The target is a TetR family transcriptional regulator from Pseudomonadota.

Target sequence: MPAQVPRGRPRSFDTEAAVERAMDVFWSRGYHATALPDLLQATKLSRGSLYAAFGDKHSLFLRALDRYIADALTRMDGELAARKDPVDGLRTLLAGYVDRTSGASGRRGCLLVATAMELAGRDTDVDLRIRRFFEAMEVRMAGALSRARDAGKLADGVEPSSAARILVCFVEGLRVVGKTGTTPSASQAVADALIERFIK

Starting minibinder: MDPFSRAFYYYDDRFDELEEVSDDEDLLSRADSALNQLVSILSTRGDAPEANYAEVKERMEELIEEIKELIEEIESQ

The two are predicted to dock like this:
């Protein structure tokens, strides 16, 4: 067996993997309840490497929020584009939310909603990210609704931007309610009932 | 780099070297714990209210002195 290499601080590591692991801890425990040992255990970094790479817990948390937002918006774009028909795209997006908010997987909730409840109004960097996230969701849904209107598929009197705001509140509401353990069939029924109000 | 971060890196590097060669599990465990406490404070001191700045500074000074004593004791073996 070769001689044991002396332990030293790693010069490089997979920063994306570390942020993802930190995001999972913050998502399950919240900002204030996450301690440095939790982050060290999750990221598998030495305390020196973690401090050198991220500086402090707040900076790492903001990186985790940015990762969550990017992942969520990429998923939305894929779901909305999965079908040529924009109404079917919206149904695909809603089905994805039903799936992610049901059963054991639903107990996680939404990192951004949880962050808003813990930190909004007290942390300017967090406030900016929350606003950007919800605005970005709204823009995407309004785009799909506008395409549905252009195709003659939107019910009379439904305005795309207003309907998009309702959908954002709805899908984030599913994330909140899903933390208590909902069934897929119950959540899908509510999603169907909602979207049918917007469609001719 | 501020002097507390500089002290942290200095002693953390020495601890890493000692962990490779020392078999004093009690002293190593105590030094490890104190270093974890110091970096925890360093990582969160920006969240502390102004009223607590002196207390935070005093706590970091106490930890650095404790770490120094533990490291020197391990090295003396």
């Amino acid at each position: 067996m070769p001689a044991q290499v002396p332990r030293g601080r790693p010069r490089s590591f997979d920063t994306e993997a570390a942020v993802e692991r930190a995001m999972d801890v913050f998502w399950s425990r919240g900002y204030h309840a996450t301690a440095l040992p939790d982050l060290l255990q999750a990221t598998k970094l030495s305390r020196g490497s973690l401090y050198a790479a991220f500086g402090d817990k707040h900076s790492l948390f903001l990186r985790a929020l940015d990762r969550y937002i990017a992942d969520a918006l990429t998923r939305m774009d894929g779901e909305l584009a999965a079908r040529k028909d924009p109404v079917d795209g919206l149904r695909t997006l809603l089905a994805g939310y039903v799936d992610r908010t049901s059963g054991a997987s639903g107990r996680r909730g939404c990192l951004l909603v949880a962050t808003a409840m813990e930190l909004a109004g007290r942390d300017t960097d967090v406030d900016l990210r929350i606003r950007r996230f919800f605005e970005a969701m709204e823009v995407r849904m309004a785009g799909a609704l506008s395409r549905a209107r252009d195709a003659g598929k939107l019910a009379d009197g439904v305005e795309p931007s207003s309907a998009a705001r309702i959908l954002v509140c709805f899908v984030e509401g599913l994330r909140v309610v899903g933390k208590t353990g909902t069934t897929p069939s119950a959540s899908q029924a509510v999603a169907d009932a909602l979207i049918e109000r917007f469609i001719k | 780099m501020d002097p507390f971060s500089r002290a942290f890196y200095y002693y953390d590097d020495r601890f890493d070297e000692l962990e490779e060669v020392s078999d004093d599990e009690d002293l190593l465990s105590r030094a490890d714990s104190a270093l974890n406490q110091l970096v925890s404070i360093l990582s969160t001191r920006g969240d502390a209210p102004e009223a607590n700045y002196a207390e935070v500074k005093e706590r970091m000074e106490e930890l650095i002195e404790e770490i120094k004593e533990l490291i020197e004791e391990i090295e003396s073996q």

All the structures and effects on binding described here are computer predictions, not laboratory measurements.

## Step 1: Position 36

Q: What happens with N36→L, in the binder's second helix?

A: By the model, binding becomes far more likely, and this variant becomes the baseline. The asparagine hydrogen-bonds to target R47, whereas leucine only brushes target L36, P37, L40 and R47. Such light contacts hardly explain so large a gain, though a nonpolar side chain may suit this mostly hydrophobic patch.

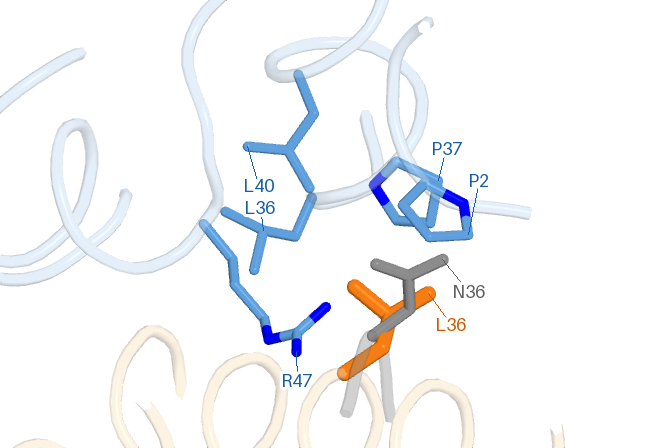
Binder N36→L, with the old side chain in gray, the new one in orange, and target P2, L36, P37, L40 and R47 in blue. These views use one predicted model apiece and draw its polar contacts as dashes; a bond that most other predictions lack is treated as absent in the text.

## Step 2: Position 12

Q: How does D12→Q fare, in the binder's first helix?

A: The variant is predicted to be far less likely to bind, so D12 stays. Aspartate forms a salt bridge with target R47; with glutamine, the model cannot place the binder reliably. Glutamine can still hydrogen-bond, which suggests that the missing negative charge matters.

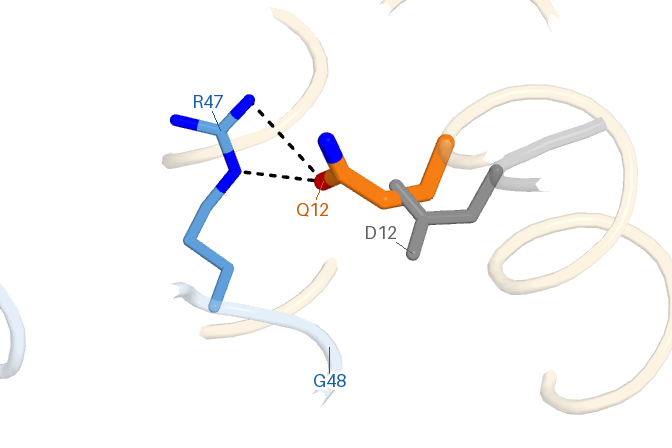
Binder D12→Q beside target R47 and G48.

## Step 3: Position 44

Q: What does T44→W do in the binder's second helix?

A: It sharply lowers the modelled likelihood of binding and is dropped. Threonine rests against target K57. The tryptophan variant has no dependable pose, so crowding by the large ring is only a possible explanation.

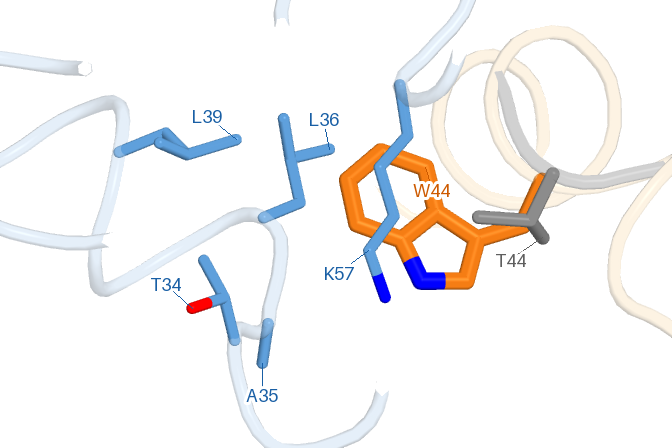
Binder T44→W with target T34, A35, L36, L39 and K57.

## Step 4: Position 8

Q: And F8→R, in the binder's first helix?

A: The model finds binding much less likely, and F8 remains. Its ring lies against target R47, G48 and Y51, while arginine leaves the docking uncertain. Trading an aromatic surface for a positive charge near target R47 plausibly costs packing and adds repulsion.

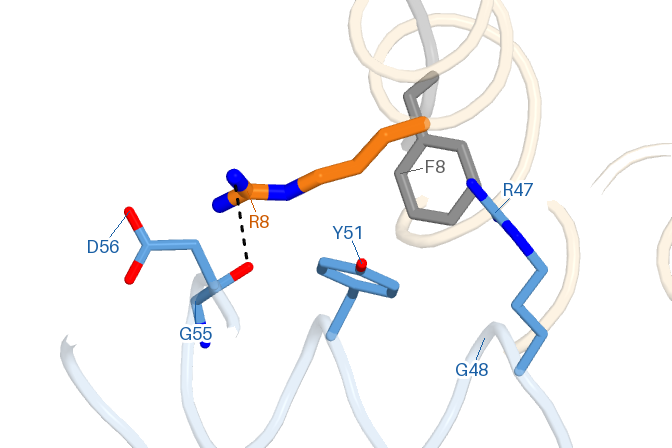
Binder F8→R with target R47, G48, Y51, G55 and D56.

## Step 5: Position 32

Q: What follows from D32→N, in the binder's second helix?

A: Predicted binding becomes far less likely, leaving the baseline unchanged. Binder D32 also forms a salt bridge with target R47. Asparagine has nearly the same shape but no charge, and yields no trustworthy complex, so charge seems important here too.

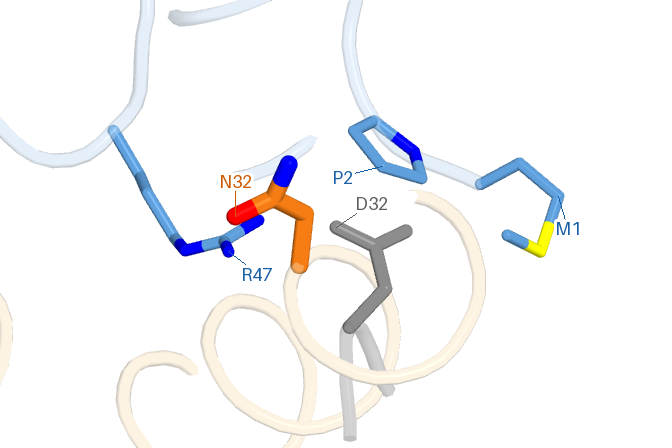
Binder D32→N, overlaid on the baseline pose, with target M1, P2 and R47.

## Step 6: Position 32

Q: What about binder D32→E?

A: This variant is also much less likely to bind, by the model, so aspartate stays. Glutamate keeps the charge, yet the binder's placement becomes unreliable. The salt bridge to target R47 apparently depends on aspartate's shorter reach as well as its charge.

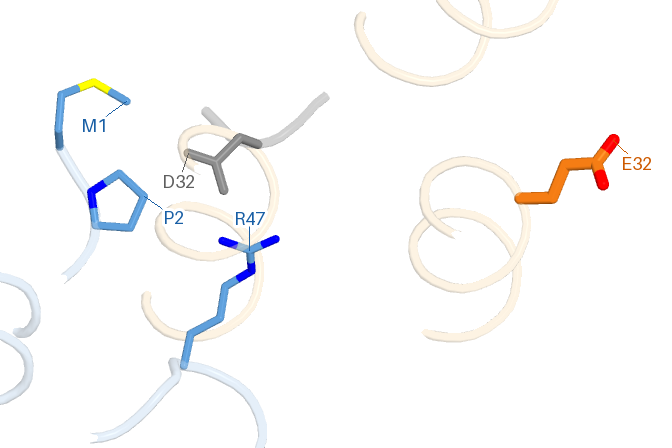
Binder D32→E, laid onto the baseline pose, near target M1, P2 and R47.

## Step 7: Position 12

Q: How does the binder respond to D12→L?

A: Its computed chance of binding falls steeply, and the substitution is discarded. Leucine cannot form the salt bridge to target R47, and no clear binding arrangement emerges. Both a polar and a nonpolar neutral replacement fare poorly, strengthening the case for a negative charge.

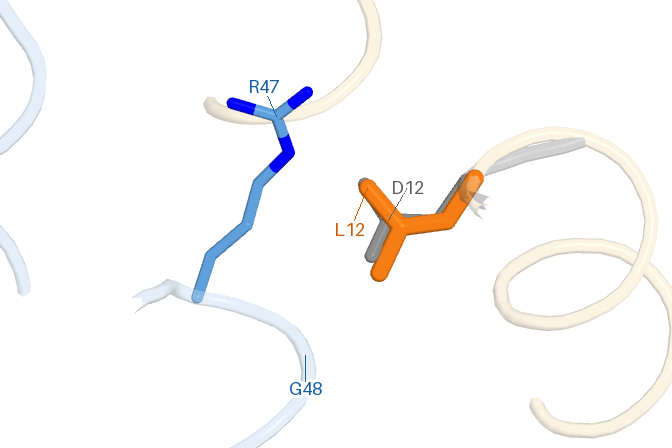
Binder D12→L, superimposed on the baseline pose, with target R47 and G48.

## Step 8: Position 35

Q: What comes of L35→F, in the binder's second helix?

A: Binding is far less likely in the prediction, so L35 is retained. Leucine sits against target R47, while phenylalanine's contacts cannot be trusted. A larger, rigid ring may fit badly beside an arginine already surrounded by binder side chains.

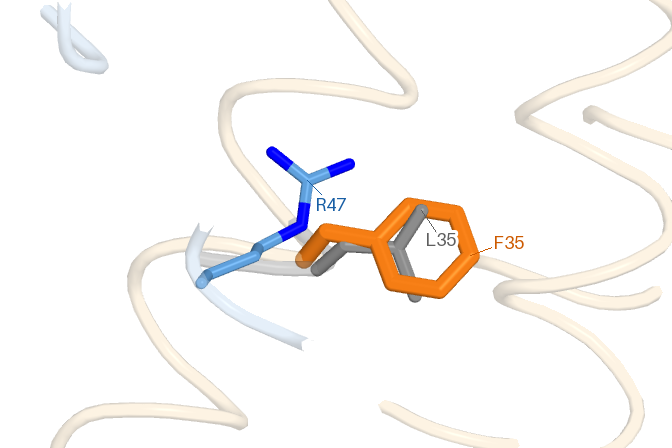
Binder L35→F, overlaid on the baseline pose, beside target R47.

## Step 9: Position 47

Q: Where does D47→F, farther along the binder's second helix, lead?

A: It gives a design the model rates much less likely to bind, and the baseline holds. Aspartate touches target Y31 and hydrogen-bonds to it. Phenylalanine's side chain cannot make that bond, which may be why the model finds no convincing fit.

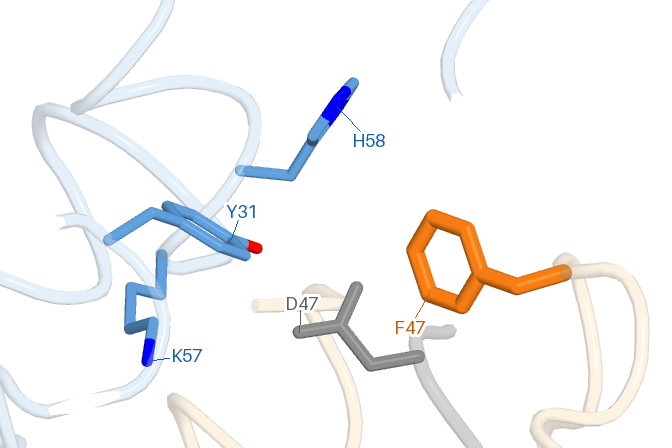
Binder D47→F, placed on the baseline pose, with target Y31, K57 and H58.

## Step 10: Position 16

Q: What is the effect of D16→Y, in the binder's first helix?

A: The predicted likelihood of binding drops sharply, so D16 stays. Aspartate only grazes target R9, yet with tyrosine the binder's position is in doubt. Charge attraction could contribute, but this faint contact does not explain the size of the loss.

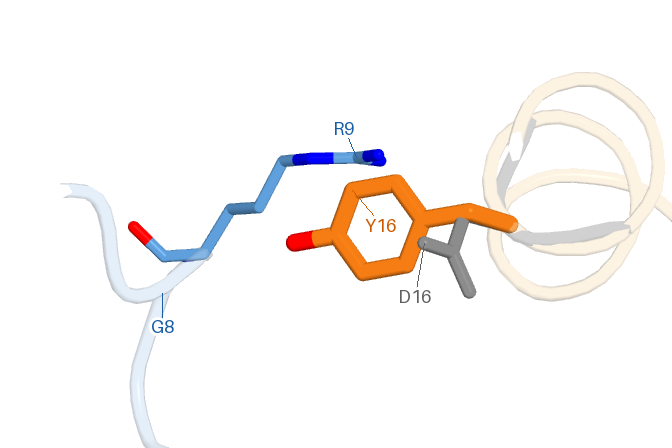
Binder D16→Y, laid onto the baseline pose, near target G8 and R9.

## Step 11: Position 36

Q: How does binder L36→D compare with the baseline?

A: It is far less likely to bind, by the model, and leucine is kept. In place of leucine's light contacts with target L36, P37, L40 and R47, aspartate presses against R47 and forms a salt bridge. Since asparagine also bonds to that arginine and ranks far below leucine, the site probably favors nonpolar character over another polar bond.

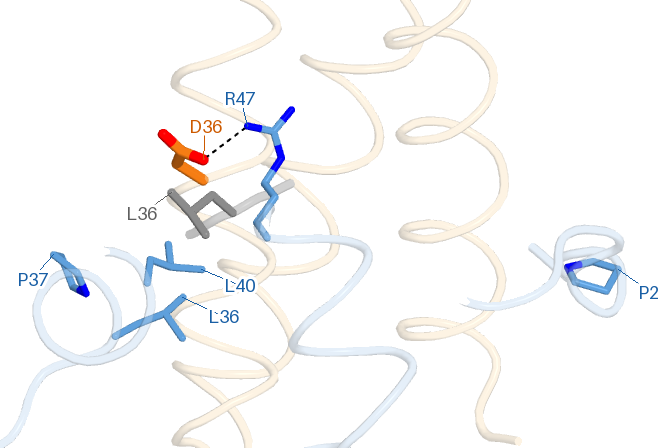
Binder L36→D with target P2, L36, P37, L40 and R47.

## Step 12: Position 15

Q: What happens with F15→W, in the binder's first helix?

A: The model judges binding much less likely, and F15 remains. Phenylalanine just reaches target R47; tryptophan leaves the complex poorly defined. The contacts offer little explanation, although extra bulk might disturb the binder's own helix packing.

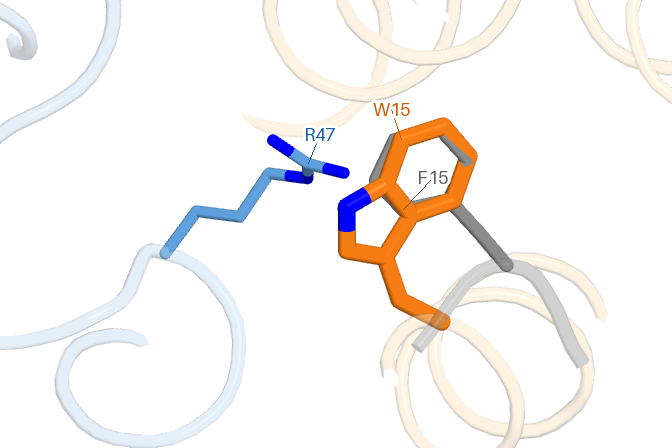
Binder F15→W, superimposed on the baseline pose, beside target R47.

## Step 13: Position 9

Q: And Y9→F, in the same binder helix?

A: The design is more likely to bind, by the model, and becomes the baseline. Tyrosine lies against target Y51 and A52 and hydrogen-bonds to the A52 backbone. Phenylalanine loses that bond, keeps both neighbors and adds target G48. Nonpolar packing here appears to be worth more than the hydroxyl.

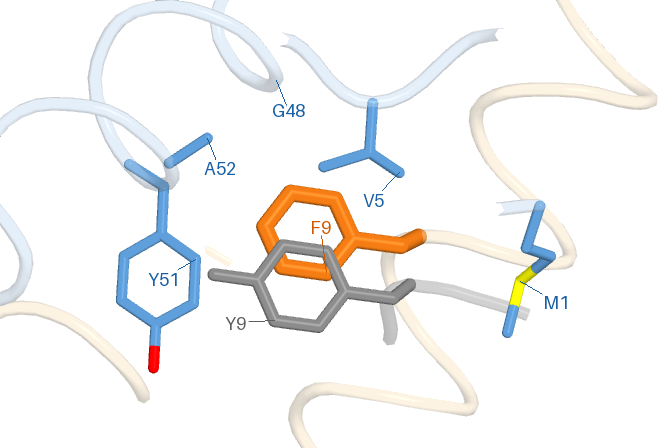
Binder Y9→F with target M1, V5, G48, Y51 and A52.

## Step 14: Position 39

Q: What does V39→D do in the binder's second helix?

A: It makes predicted binding far less likely and is set aside. Valine nestles among target L36, R47 and Y51, whereas aspartate gives no reliable placement. Burying a charge there probably costs more than the nearby arginine can repay.

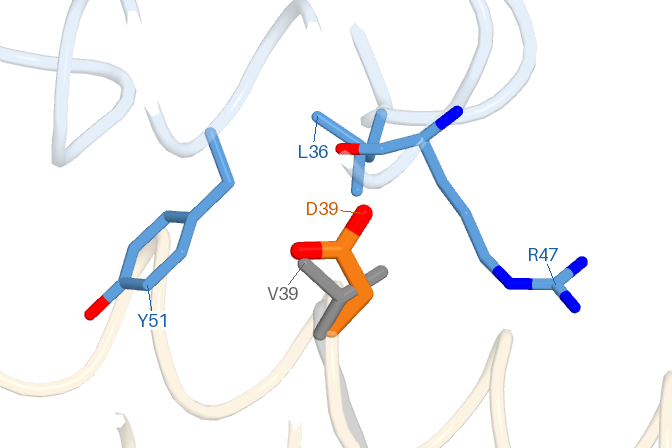
Binder V39→D, overlaid on the baseline pose, with target L36, R47 and Y51.

## Step 15: Position 43

Q: How does binder S43→F fare, one helical turn along?

A: The modelled likelihood of binding rises, and the substitution joins the baseline. Serine's contact is a backbone-to-backbone hydrogen bond with target K57. Phenylalanine preserves it and also packs against target L36, L39, L50, G55, D56, K57 and L60. The ring seems to fill a leucine-lined pocket that serine leaves empty.

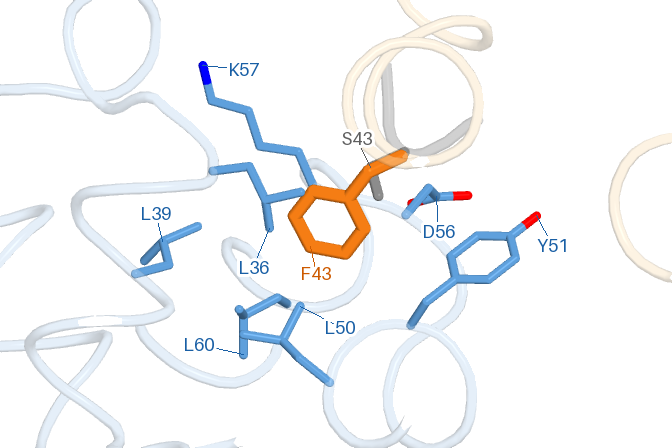
Binder S43→F among target L36, L39, L50, Y51, D56, K57 and L60.

## Step 16: Position 47

Q: What follows from binder D47→L?

A: Binding is less likely, by the model, so D47 stays. Leucine keeps contact with target Y31 and reaches target H58, but the hydrogen bond to Y31 disappears, and binder V39 no longer packs against target L36. Together with the phenylalanine result, this suggests that the polar bond matters more here than added hydrophobic surface.

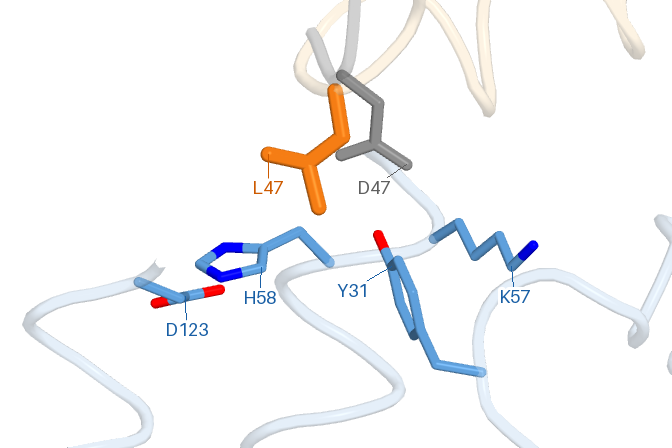
Binder D47→L with target Y31, K57, H58 and D123.

## What the target wants

The best design of the series carries N36→L, Y9→F and S43→F. Its interface is confidently predicted, and the model rates it far more likely to bind than the starting design.

Final sequence: MDPFSRAFFYYDDRFDELEEVSDDEDLLSRADSALLQLVSILFTRGDAPEANYAEVKERMEELIEEIKELIEEIESQ

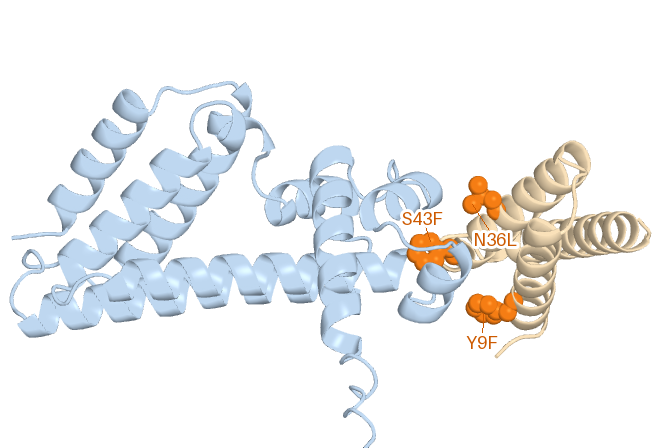
The final complex, with the target in pale blue, the binder in pale orange, and the side chains that differ from the start as orange spheres.

The predictions favor a binder that surrounds target R47 and Y51. For R47, that means aspartates at binder positions 12 and 32, with packing from binder F8, L35 and V39. Target Y51 is covered by binder F8, F9, V39 and L42, and hydrogen-bonds to binder S5, although positions 5 and 42 are not varied here.

They also favor a phenylalanine ring at binder position 43 for the target's leucine pocket, a nonpolar leucine at binder position 36, and an aspartate at binder position 47 to hydrogen-bond with target Y31.

By the model, the binder changes to avoid are removing the charge at 12, 16, 32 or 47, lengthening the acid at 32, introducing charge as with arginine at 8 or aspartate at 36 or 39, and placing larger aromatic side chains at 15, 35 or 44.